# Designing a minibinder against an MH2 domain-containing protein

The target was an MH2 domain-containing protein from Oikopleura dioica.

Target sequence: MKRRKQRPENIIRHHVDWARVSFYQKKMKRGPDFIARSRSFTIDGMTGPRCTSTRMPLGIRTLGLRGCPDTDRLLETVGHGIVIENKENCVLLRNISPVSVYVKSCQIDSTPIRIPAAHEVDLFFYDEFSRSIAERNTLADLWQLREHCTLFISFGLCWGSSTVQVESVDGLPCWLKLDLQHCWRELNVAVEQAHSQAASLKNEDCDSGSLSDSTELKVF

Starting minibinder: MKVDFSKYDLEVGDDNEATDDNIVVYLDAYSDEDDDYYPISIWAQKQDEESDLWDVYVFVKNLEGDLVPIEDNTIEEDIDKETAKKIIEKILNN

In silico complex, binder last:
Amino acid sequence: MKRRKQRPENIIRHHVDWARVSFYQKKMKRGPDFIARSRSFTIDGMTGPRCTSTRMPLGIRTLGLRGCPDTDRLLETVGHGIVIENKENCVLLRNISPVSVYVKSCQIDSTPIRIPAAHEVDLFFYDEFSRSIAERNTLADLWQLREHCTLFISFGLCWGSSTVQVESVDGLPCWLKLDLQHCWRELNVAVEQAHSQAASLKNEDCDSGSLSDSTELKVF
Amino acid sequence: MKVDFSKYDLEVGDDNEATDDNIVVYLDAYSDEDDDYYPISIWAQKQDEESDLWDVYVFVKNLEGDLVPIEDNTIEEDIDKETAKKIIEKILNN
């Protein structure tokens, strides 16, 4: 009788790779996250269960979508989809879908940008993000950068503009959340360091506050 | 083809989640044949924010975290939330 292999711990639970993709319909998350380990990956509406390779792409069809005409229209809108590439200093999106793709990247613009079919755009710059971290000294300033670590992507439909009815991305029938894991990690380290520095200053103020001696009192 | 849960010893994982729109259970399925564990998640999903109907799907990942394509990941569709919970419990008590 063979011994049972011991349950692997921590082998899959939280792979720390460079990107995490979540798929949504309106406010509802659909299916598990996709974890990007390769430099380049594709998100499409065509790849199904008979994928010939485990390498990629992420096929939206695999995410537990109802079989109905609305789903079929969604998948056709995505088509061949998008390619996302982790370049040395930036994250690139290439639109190979049949429609415009809209992306919100707070580092680039406060509103979604339009990427026409057959076009590509750099969506995020790592060196600029690192510089933004280095320029901020307070916990509150650093925390504002968390919005830069997450990008939002939709196919064919914009949001958050005065000319469109949908104010928030979670009003769209299909959208993606892209979390940049290296950026989240770098920010979390900086936030932790800022928190430790604030705690140290409070302790020093507490210890030295009783030593406030004959310094002239400023009256006002 | 559907996942046959009777072929595996199922161990409930961490980080199970229940929200207004999703119930997610993570499992490790041990296969005697392969002497290995397969991460599985079961997703009970509300069809729409205004719908009382739910669907239940199964997802399988390899040890590297990649989705393993399966031909039919549907466990049940067009059911209410309480029925979806009972289906999940039945799978867990396999």

All structures and changes in binding described here were computed predictions, not measurements.

## The binder's loops and the target's basic residues

Round 1 introduced Tyr37His+Gln47Met+Asp48Leu, and predicted binding was greatly reduced. The binder's Tyr37, on the fourth strand, had hydrogen-bonded to the backbone of target Lys5 and lain against Gln6, Arg7 and Pro8. In a loop, binder Gln47 had made a backbone hydrogen bond to target Arg30 and touched Arg66, while binder Asp48 only grazed the target. The variant could not be placed reliably. A smaller ring and the loss of polar groups near arginines may both have mattered, but their effects could not be separated. The starting design remained the current lead.

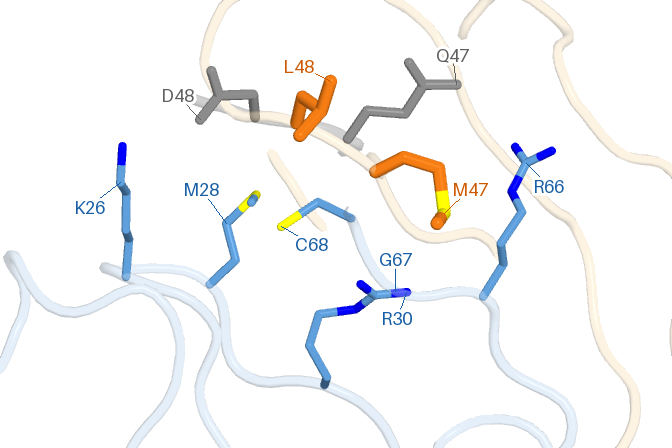
Gln47Met+Asp48Leu near target Met28, Arg30 and Arg66, with old side chains in gray, new ones in orange and target residues in blue. Throughout, dashed lines are the polar contacts of just the one model drawn; only those that persist from model to model count as bonds in the text.

With Pro69Gly in round 2, the design was predicted to bind better. The binder's loop proline had rested against target Pro49, which glycine hardly reached. Elsewhere, binder Gln45 traded its hydrogen bond to the backbone of target Gly31 for bonds to the Lys29 backbone and Arg30. Binder Asn22 lost its bond to target Lys29, and binder Leu67 eased away from target Pro32. Proline restricts the backbone and glycine frees it, so a more flexible loop may have let the interface settle differently. This variant became the current lead.

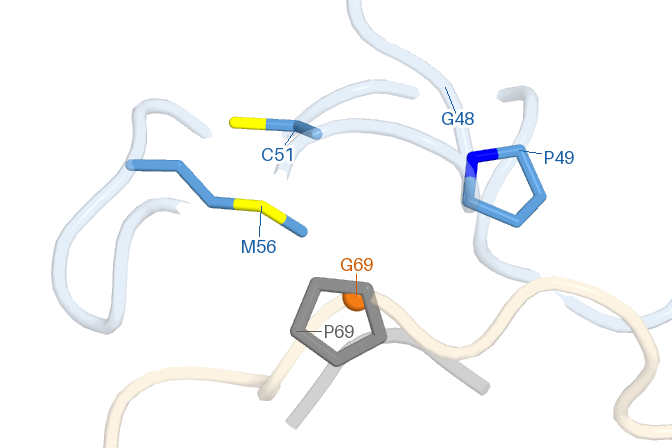
Pro69Gly beside target Gly48, Pro49, Cys51 and Met56.

Asp80Ser, in round 3, left predicted binding essentially unchanged. Neither side chain at this loop position made a lasting contact with the target. A salt bridge between binder Glu11 and target Arg7 disappeared at no evident cost, and the substitution was not kept.

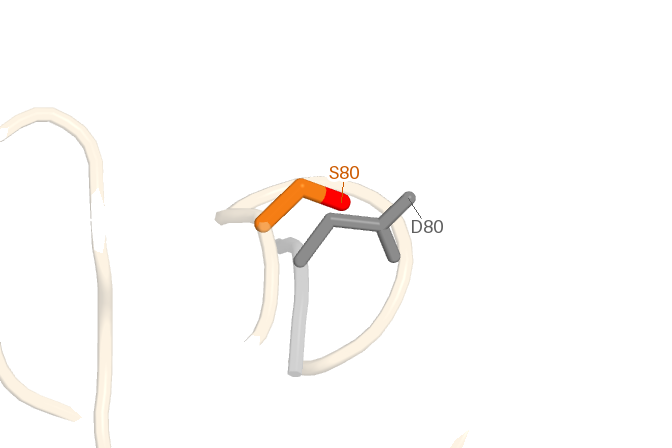
Asp80Ser, with no target residue near enough to be drawn.

## The fourth and fifth strands

Round 4 tested Tyr57Phe, whose predicted effect was neutral. Binder Tyr57, on the fifth strand, had lain against target Gly64 and hydrogen-bonded to its backbone. Phenylalanine lacks the hydroxyl, so it kept only the packing. The bond appeared dispensable, perhaps because water can satisfy an exposed backbone group equally well. The current lead retained tyrosine.

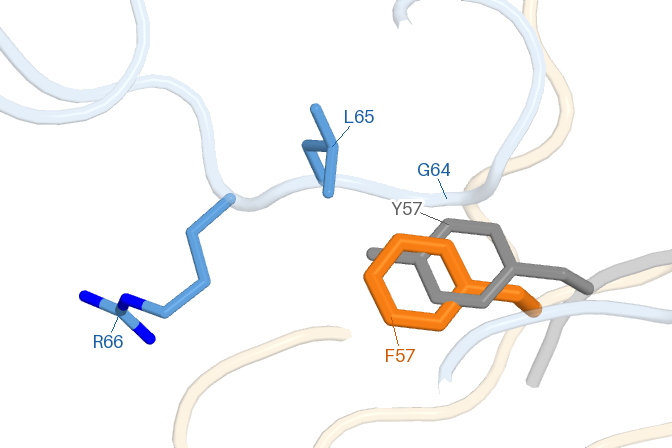
Tyr57Phe next to target Gly64, Leu65 and Arg66.

Ile42Leu made no appreciable difference to predicted binding in round 5. Although this position lay on the binder's fourth strand, neither isomer engaged the target consistently. Neighbouring side chains on a strand point to opposite faces, so an interface strand can hold residues that play no direct part. Binder Glu11 gained contact with target Arg7, but the variant was set aside.

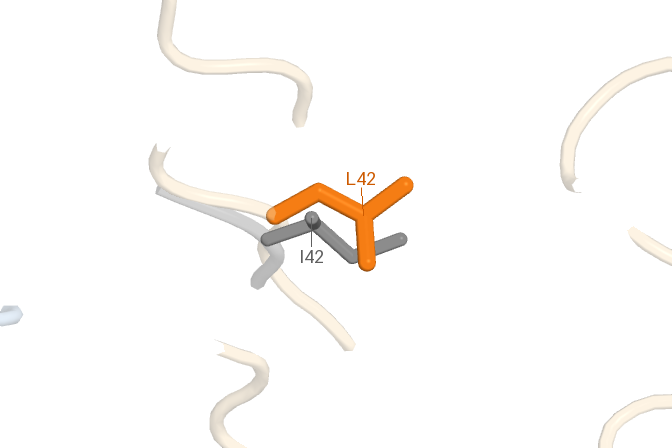
Ile42Leu, shown without target residues because none lies close enough.

## The margins of the interface

In round 6, Asp21Glu+Gly65Ala+Leu67Ile was predicted to bind worse than the current lead. All three sites lay in binder loops. The longer Glu21 made fuller contact with target Met28. However, Ala65 lost glycine's faint contact with target Arg37, and Ile67 lost leucine's light contacts with target Pro32, Met56, Thr62 and Leu63. Binder Glu64 also lost its backbone hydrogen bond to target Arg37. Glycine permits turns that alanine strains, so the loop may have been distorted, though no single substitution could be blamed. None was carried forward.

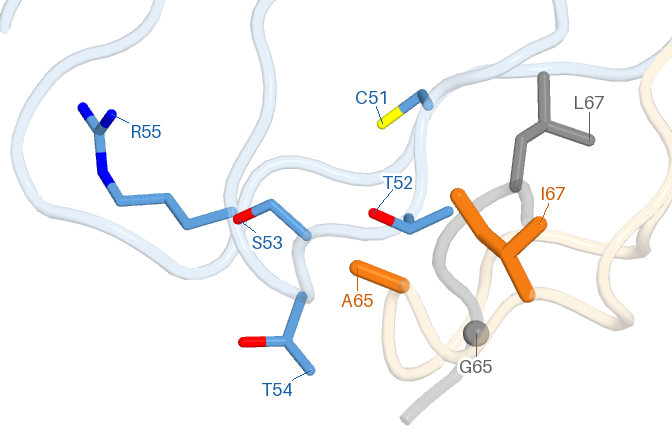
Leu67Ile+Gly65Ala near target Cys51, Thr54 and Arg55, with the old binder laid onto the new pose.

Predicted binding was reduced by Asp28Glu+Tyr30Phe+Glu77Ile in round 7. On the binder's third strand, Glu28 kept the salt bridge to target Arg7 but packed against Ile11 instead of that arginine, and the ring at position 30 moved from target Arg4 to Lys5. On the sixth strand, Ile77 only skimmed target Arg66, as glutamate had. Elsewhere, binder Leu67 reached target Cys51, but binder Asp55 lost its salt bridge to target Arg66 and binder Phe59 lost contact with target Leu63. Removing an acid near Arg66 may have contributed, although this was not tested alone. The set was dropped.

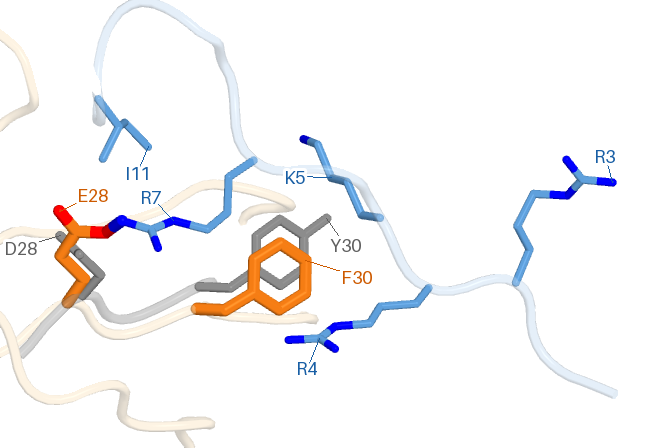
Asp28Glu+Tyr30Phe beside target Arg4, Lys5, Arg7 and Ile11.

Round 8 made the single substitution Leu67Val, and predicted binding stayed about level. The shorter side chain still brushed target Pro32 and Met56 but no longer reached Thr62 or Leu63, while binder Asp36 gained contact with target Lys5. Leucine's glancing contacts apparently contributed little, and the current lead stood.

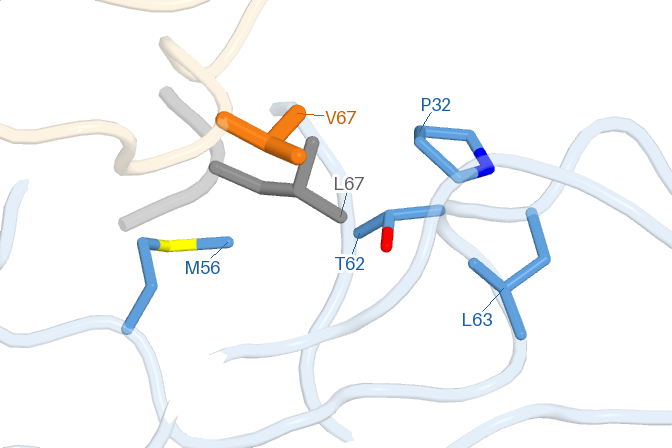
Leu67Val among target Pro32, Met56, Thr62 and Leu63.

## The patch around target Pro32 and Gly64

For Phe59Met, in round 9, the predicted effect was strongly negative. Binder Phe59, on the fifth strand, had covered target Gly31, Pro32, Leu63 and Gly64. Glycine leaves the backbone exposed and proline offers a ring, so such a patch suits a flat aromatic partner. Methionine is hydrophobic but flexible and has no comparable face, which may explain why no dependable binding arrangement emerged. It was not adopted.

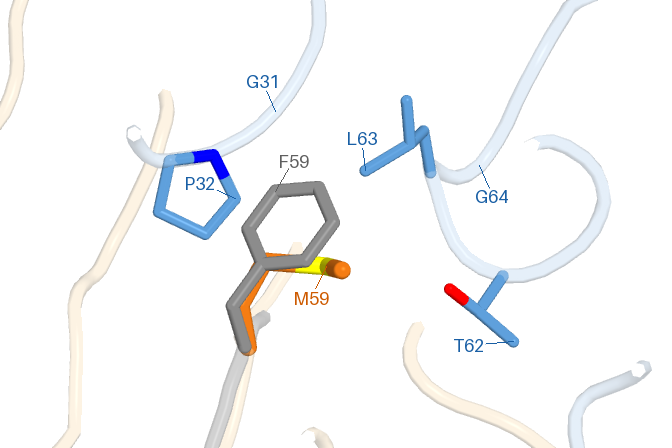
Phe59Met facing target Gly31, Pro32, Thr62, Leu63 and Gly64.

Phe59Leu followed in round 10 and was predicted to bind far worse than the current lead. With a branched aliphatic group replacing the ring over the same patch, the position of the binder again became uncertain. The pair of results suggested that hydrophobicity alone was insufficient here and that a planar shape mattered. Phenylalanine stayed in place.

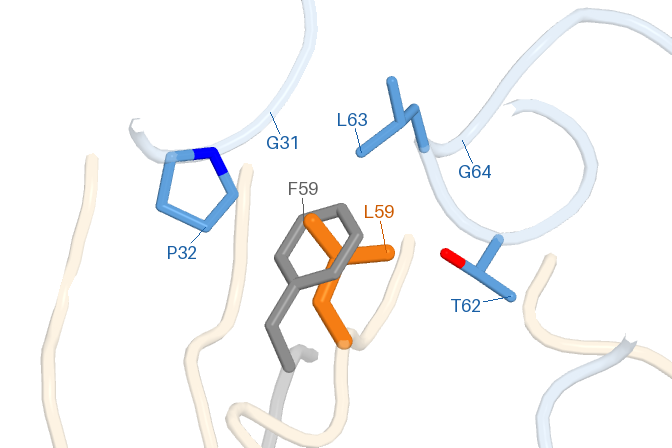
Leucine in place of binder Phe59, near target Gly31, Pro32, Leu63 and Gly64.

## The loop after the fifth strand

Predicted binding was about the same after Leu63Ala in round 11. The binder's Leu63 had only just reached target Ile12, and alanine made no persistent contact. Trimming a large side chain tests how much it contributes, and this one seemed to offer little. The substitution was not retained.

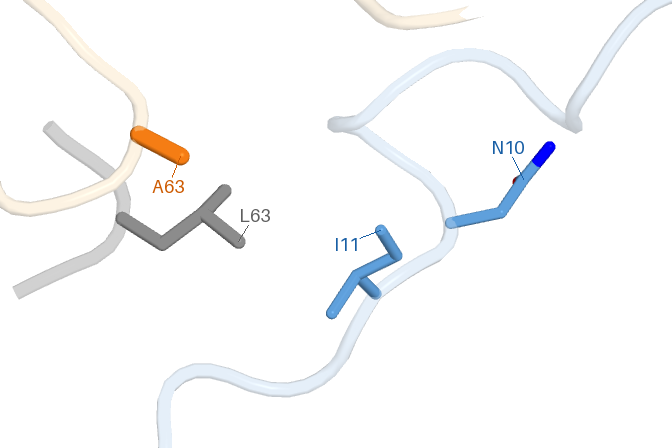
Binder substitution Leu63Ala near target Asn10 and Ile11.

Round 12 brought Asp66Glu, with no clear change in predicted binding. Binder Asp66 had formed a salt bridge with target Arg37, whereas the longer glutamate found no regular partner. Exposed salt bridges often yield little net benefit because both charges are already well hydrated, which may have applied here. The current lead kept aspartate.

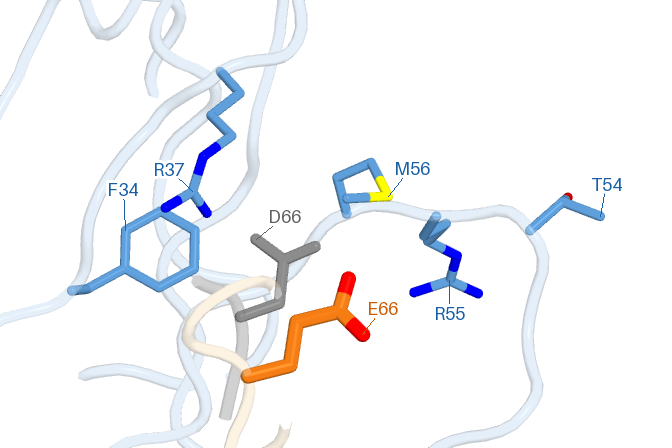
Asp66Glu near target Phe34, Arg37, Arg55 and Met56.

Ile70Thr improved predicted binding in round 13. Both residues made only marginal contact with target Pro49, and the sole contact gained was elsewhere, a hydrogen bond from binder Tyr37 to the backbone of target Lys5. Threonine keeps isoleucine's branched shape while being smaller and more polar, which may have suited this loop, but the local contacts did not explain the gain. The design carrying Gly69 and Thr70 became the current lead.

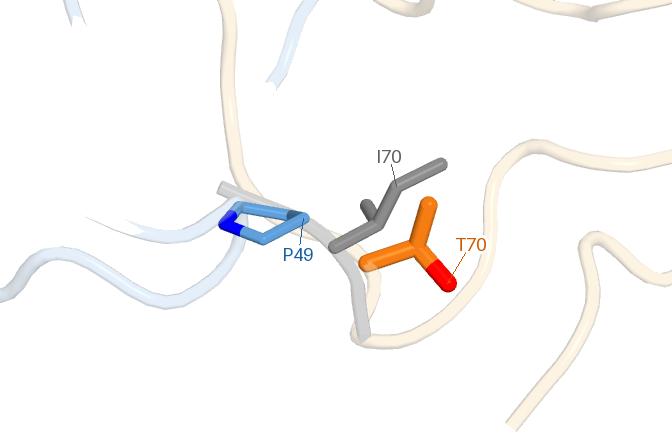
Ile70Thr beside target Pro49.

## The sheet face and the target's loops

In round 14, Asn22Leu+Ser41His+Phe59His had a positive predicted effect. Binder positions 22 and 41, on the third and fourth strands, had lacked stable contacts. Now Leu22 lay against target Lys29, whose long hydrocarbon stem can accommodate a nonpolar neighbour, and His41 met target Pro32. Binder His59 left phenylalanine's patch to rest against target Thr62, hydrogen-bonding to both its side chain and its backbone.

The binder also shifted on the target. Its Asp15 and Glu17 formed salt bridges with target Arg20 and Lys29, respectively, although Glu17 came close to the like-charged target Asp33. Binder Asp9 lost contact with target Arg4, and binder Trp43 and Gln45 released target Lys29. Unlike methionine and leucine, histidine preserved a flat ring at position 59, and His41 may have taken over the covering of target Pro32. The credit belonged to the combination, which became the current lead.

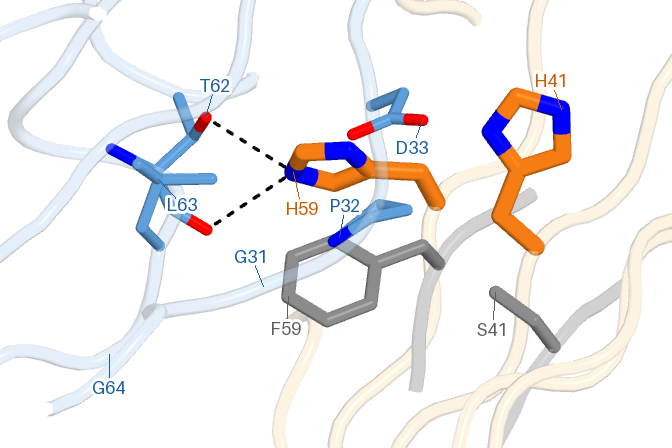
Phe59His+Ser41His facing target Gly31, Pro32, Asp33, Thr62 and Leu63.

Asp78Tyr, in round 15, neither improved nor reduced predicted binding appreciably. On the binder's sixth strand, aspartate had formed a salt bridge with target Arg66. Tyrosine instead hydrogen-bonded to that arginine and lay against it, and binder Gln47 also gained contact there. Arginine can partner either acids or aromatic rings, and the two seemed interchangeable at this site. Aspartate was retained.

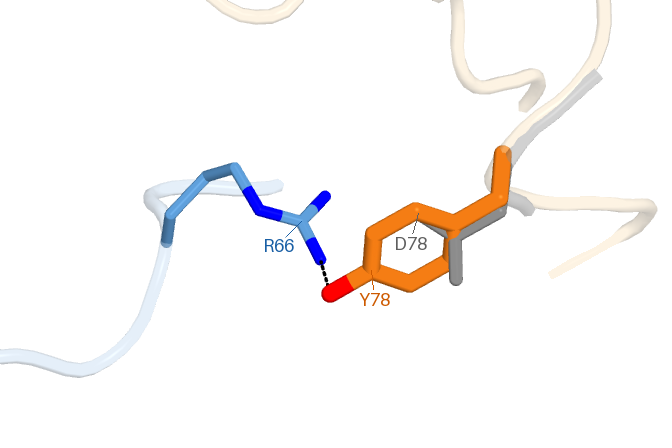
Asp78Tyr next to target Arg66.

Round 16 tried Tyr57Leu, and predicted binding was effectively unchanged. Leucine touched target Gly64 as tyrosine had. Binder Asp32, Gln47 and Glu71 gained interactions with target Lys2, Arg66 and Arg50, respectively, while binder Tyr37 lost packing with target Lys5 and Gln6. Together with round 4, this suggested that position 57 required neither a hydroxyl nor a ring. The current lead was kept.

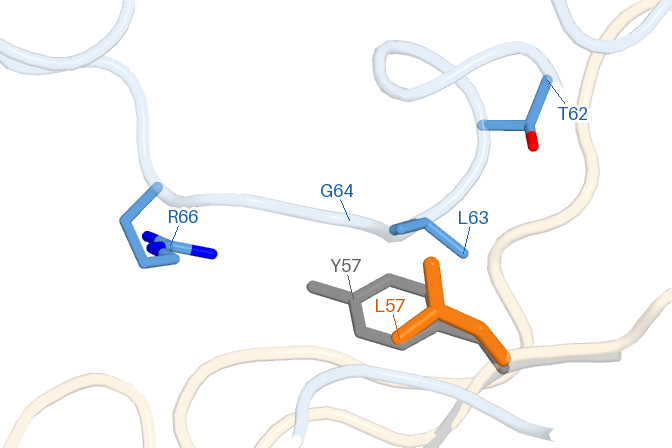
Tyr57Leu near target Thr62, Leu63, Gly64 and Arg66.

With Leu22Ile in round 17, the design was predicted to bind about as well as the current lead. Binder Ile22 stayed against target Lys29 and also reached Arg30 and Gly31, while binder Tyr37 lost packing with target Lys5. The wider contact brought no clear benefit, so either aliphatic shape appeared acceptable. Leucine remained.

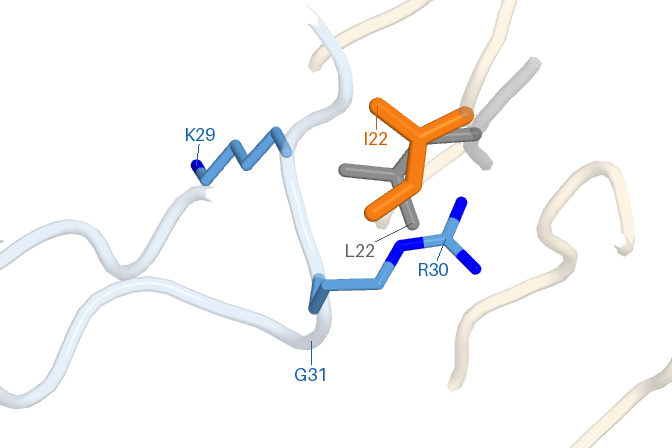
Leu22Ile alongside target Lys29, Arg30 and Gly31.

## The whole interface

The best design was the one from round 14, carrying Asn22Leu+Ser41His+Phe59His+Pro69Gly+Ile70Thr. It was predicted to bind far better than the starting design, and its interface was modelled with confidence.

Final sequence: MKVDFSKYDLEVGDDNEATDDLIVVYLDAYSDEDDDYYPIHIWAQKQDEESDLWDVYVHVKNLEGDLVGTEDNTIEEDIDKETAKKIIEKILNN

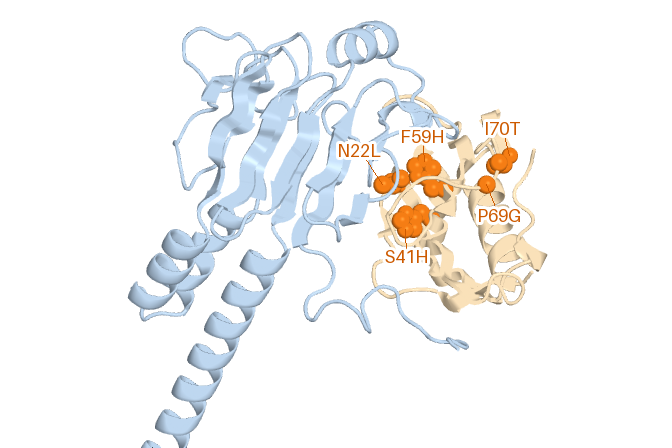
The final complex, with the target in pale blue, the binder in pale orange and side chains that differ from the start as orange spheres.

The predictions favored a binder sheet laid across the target's Lys29 to Pro32 and Thr62 to Gly64 segments. Binder Val24, Tyr26, His41 and Trp43 covered target Pro32 with nonpolar or aromatic surfaces, while binder Gln45 and Lys46 hydrogen-bonded to the target loops. Position 59 was the most demanding site tested alone. It favored a flat ring, either phenylalanine or histidine accompanied by Leu22 and His41. Binder position 22 accepted leucine or isoleucine against target Lys29, and position 57 accepted tyrosine, phenylalanine or leucine. In the nearby loop, Gly69 and Thr70 were preferred.

Around this centre, the modelled complex paired binder Asp15 with target Arg20, binder Glu17 with target Lys29, and binder Asp55, Glu77 and Asp78 with target Arg66, although tyrosine served equally well at position 78. Binder Tyr30 and Tyr37 lay along the target's basic N-terminal stretch.

Above all, the predictions argued against methionine or leucine at binder position 59. They also disfavored the combined changes at binder positions 37, 47 and 48, at 21, 65 and 67, and at 28, 30 and 77, without identifying a culprit in any set. Single substitutions at binder positions 42, 63, 66, 67 and 80 offered no predicted gain.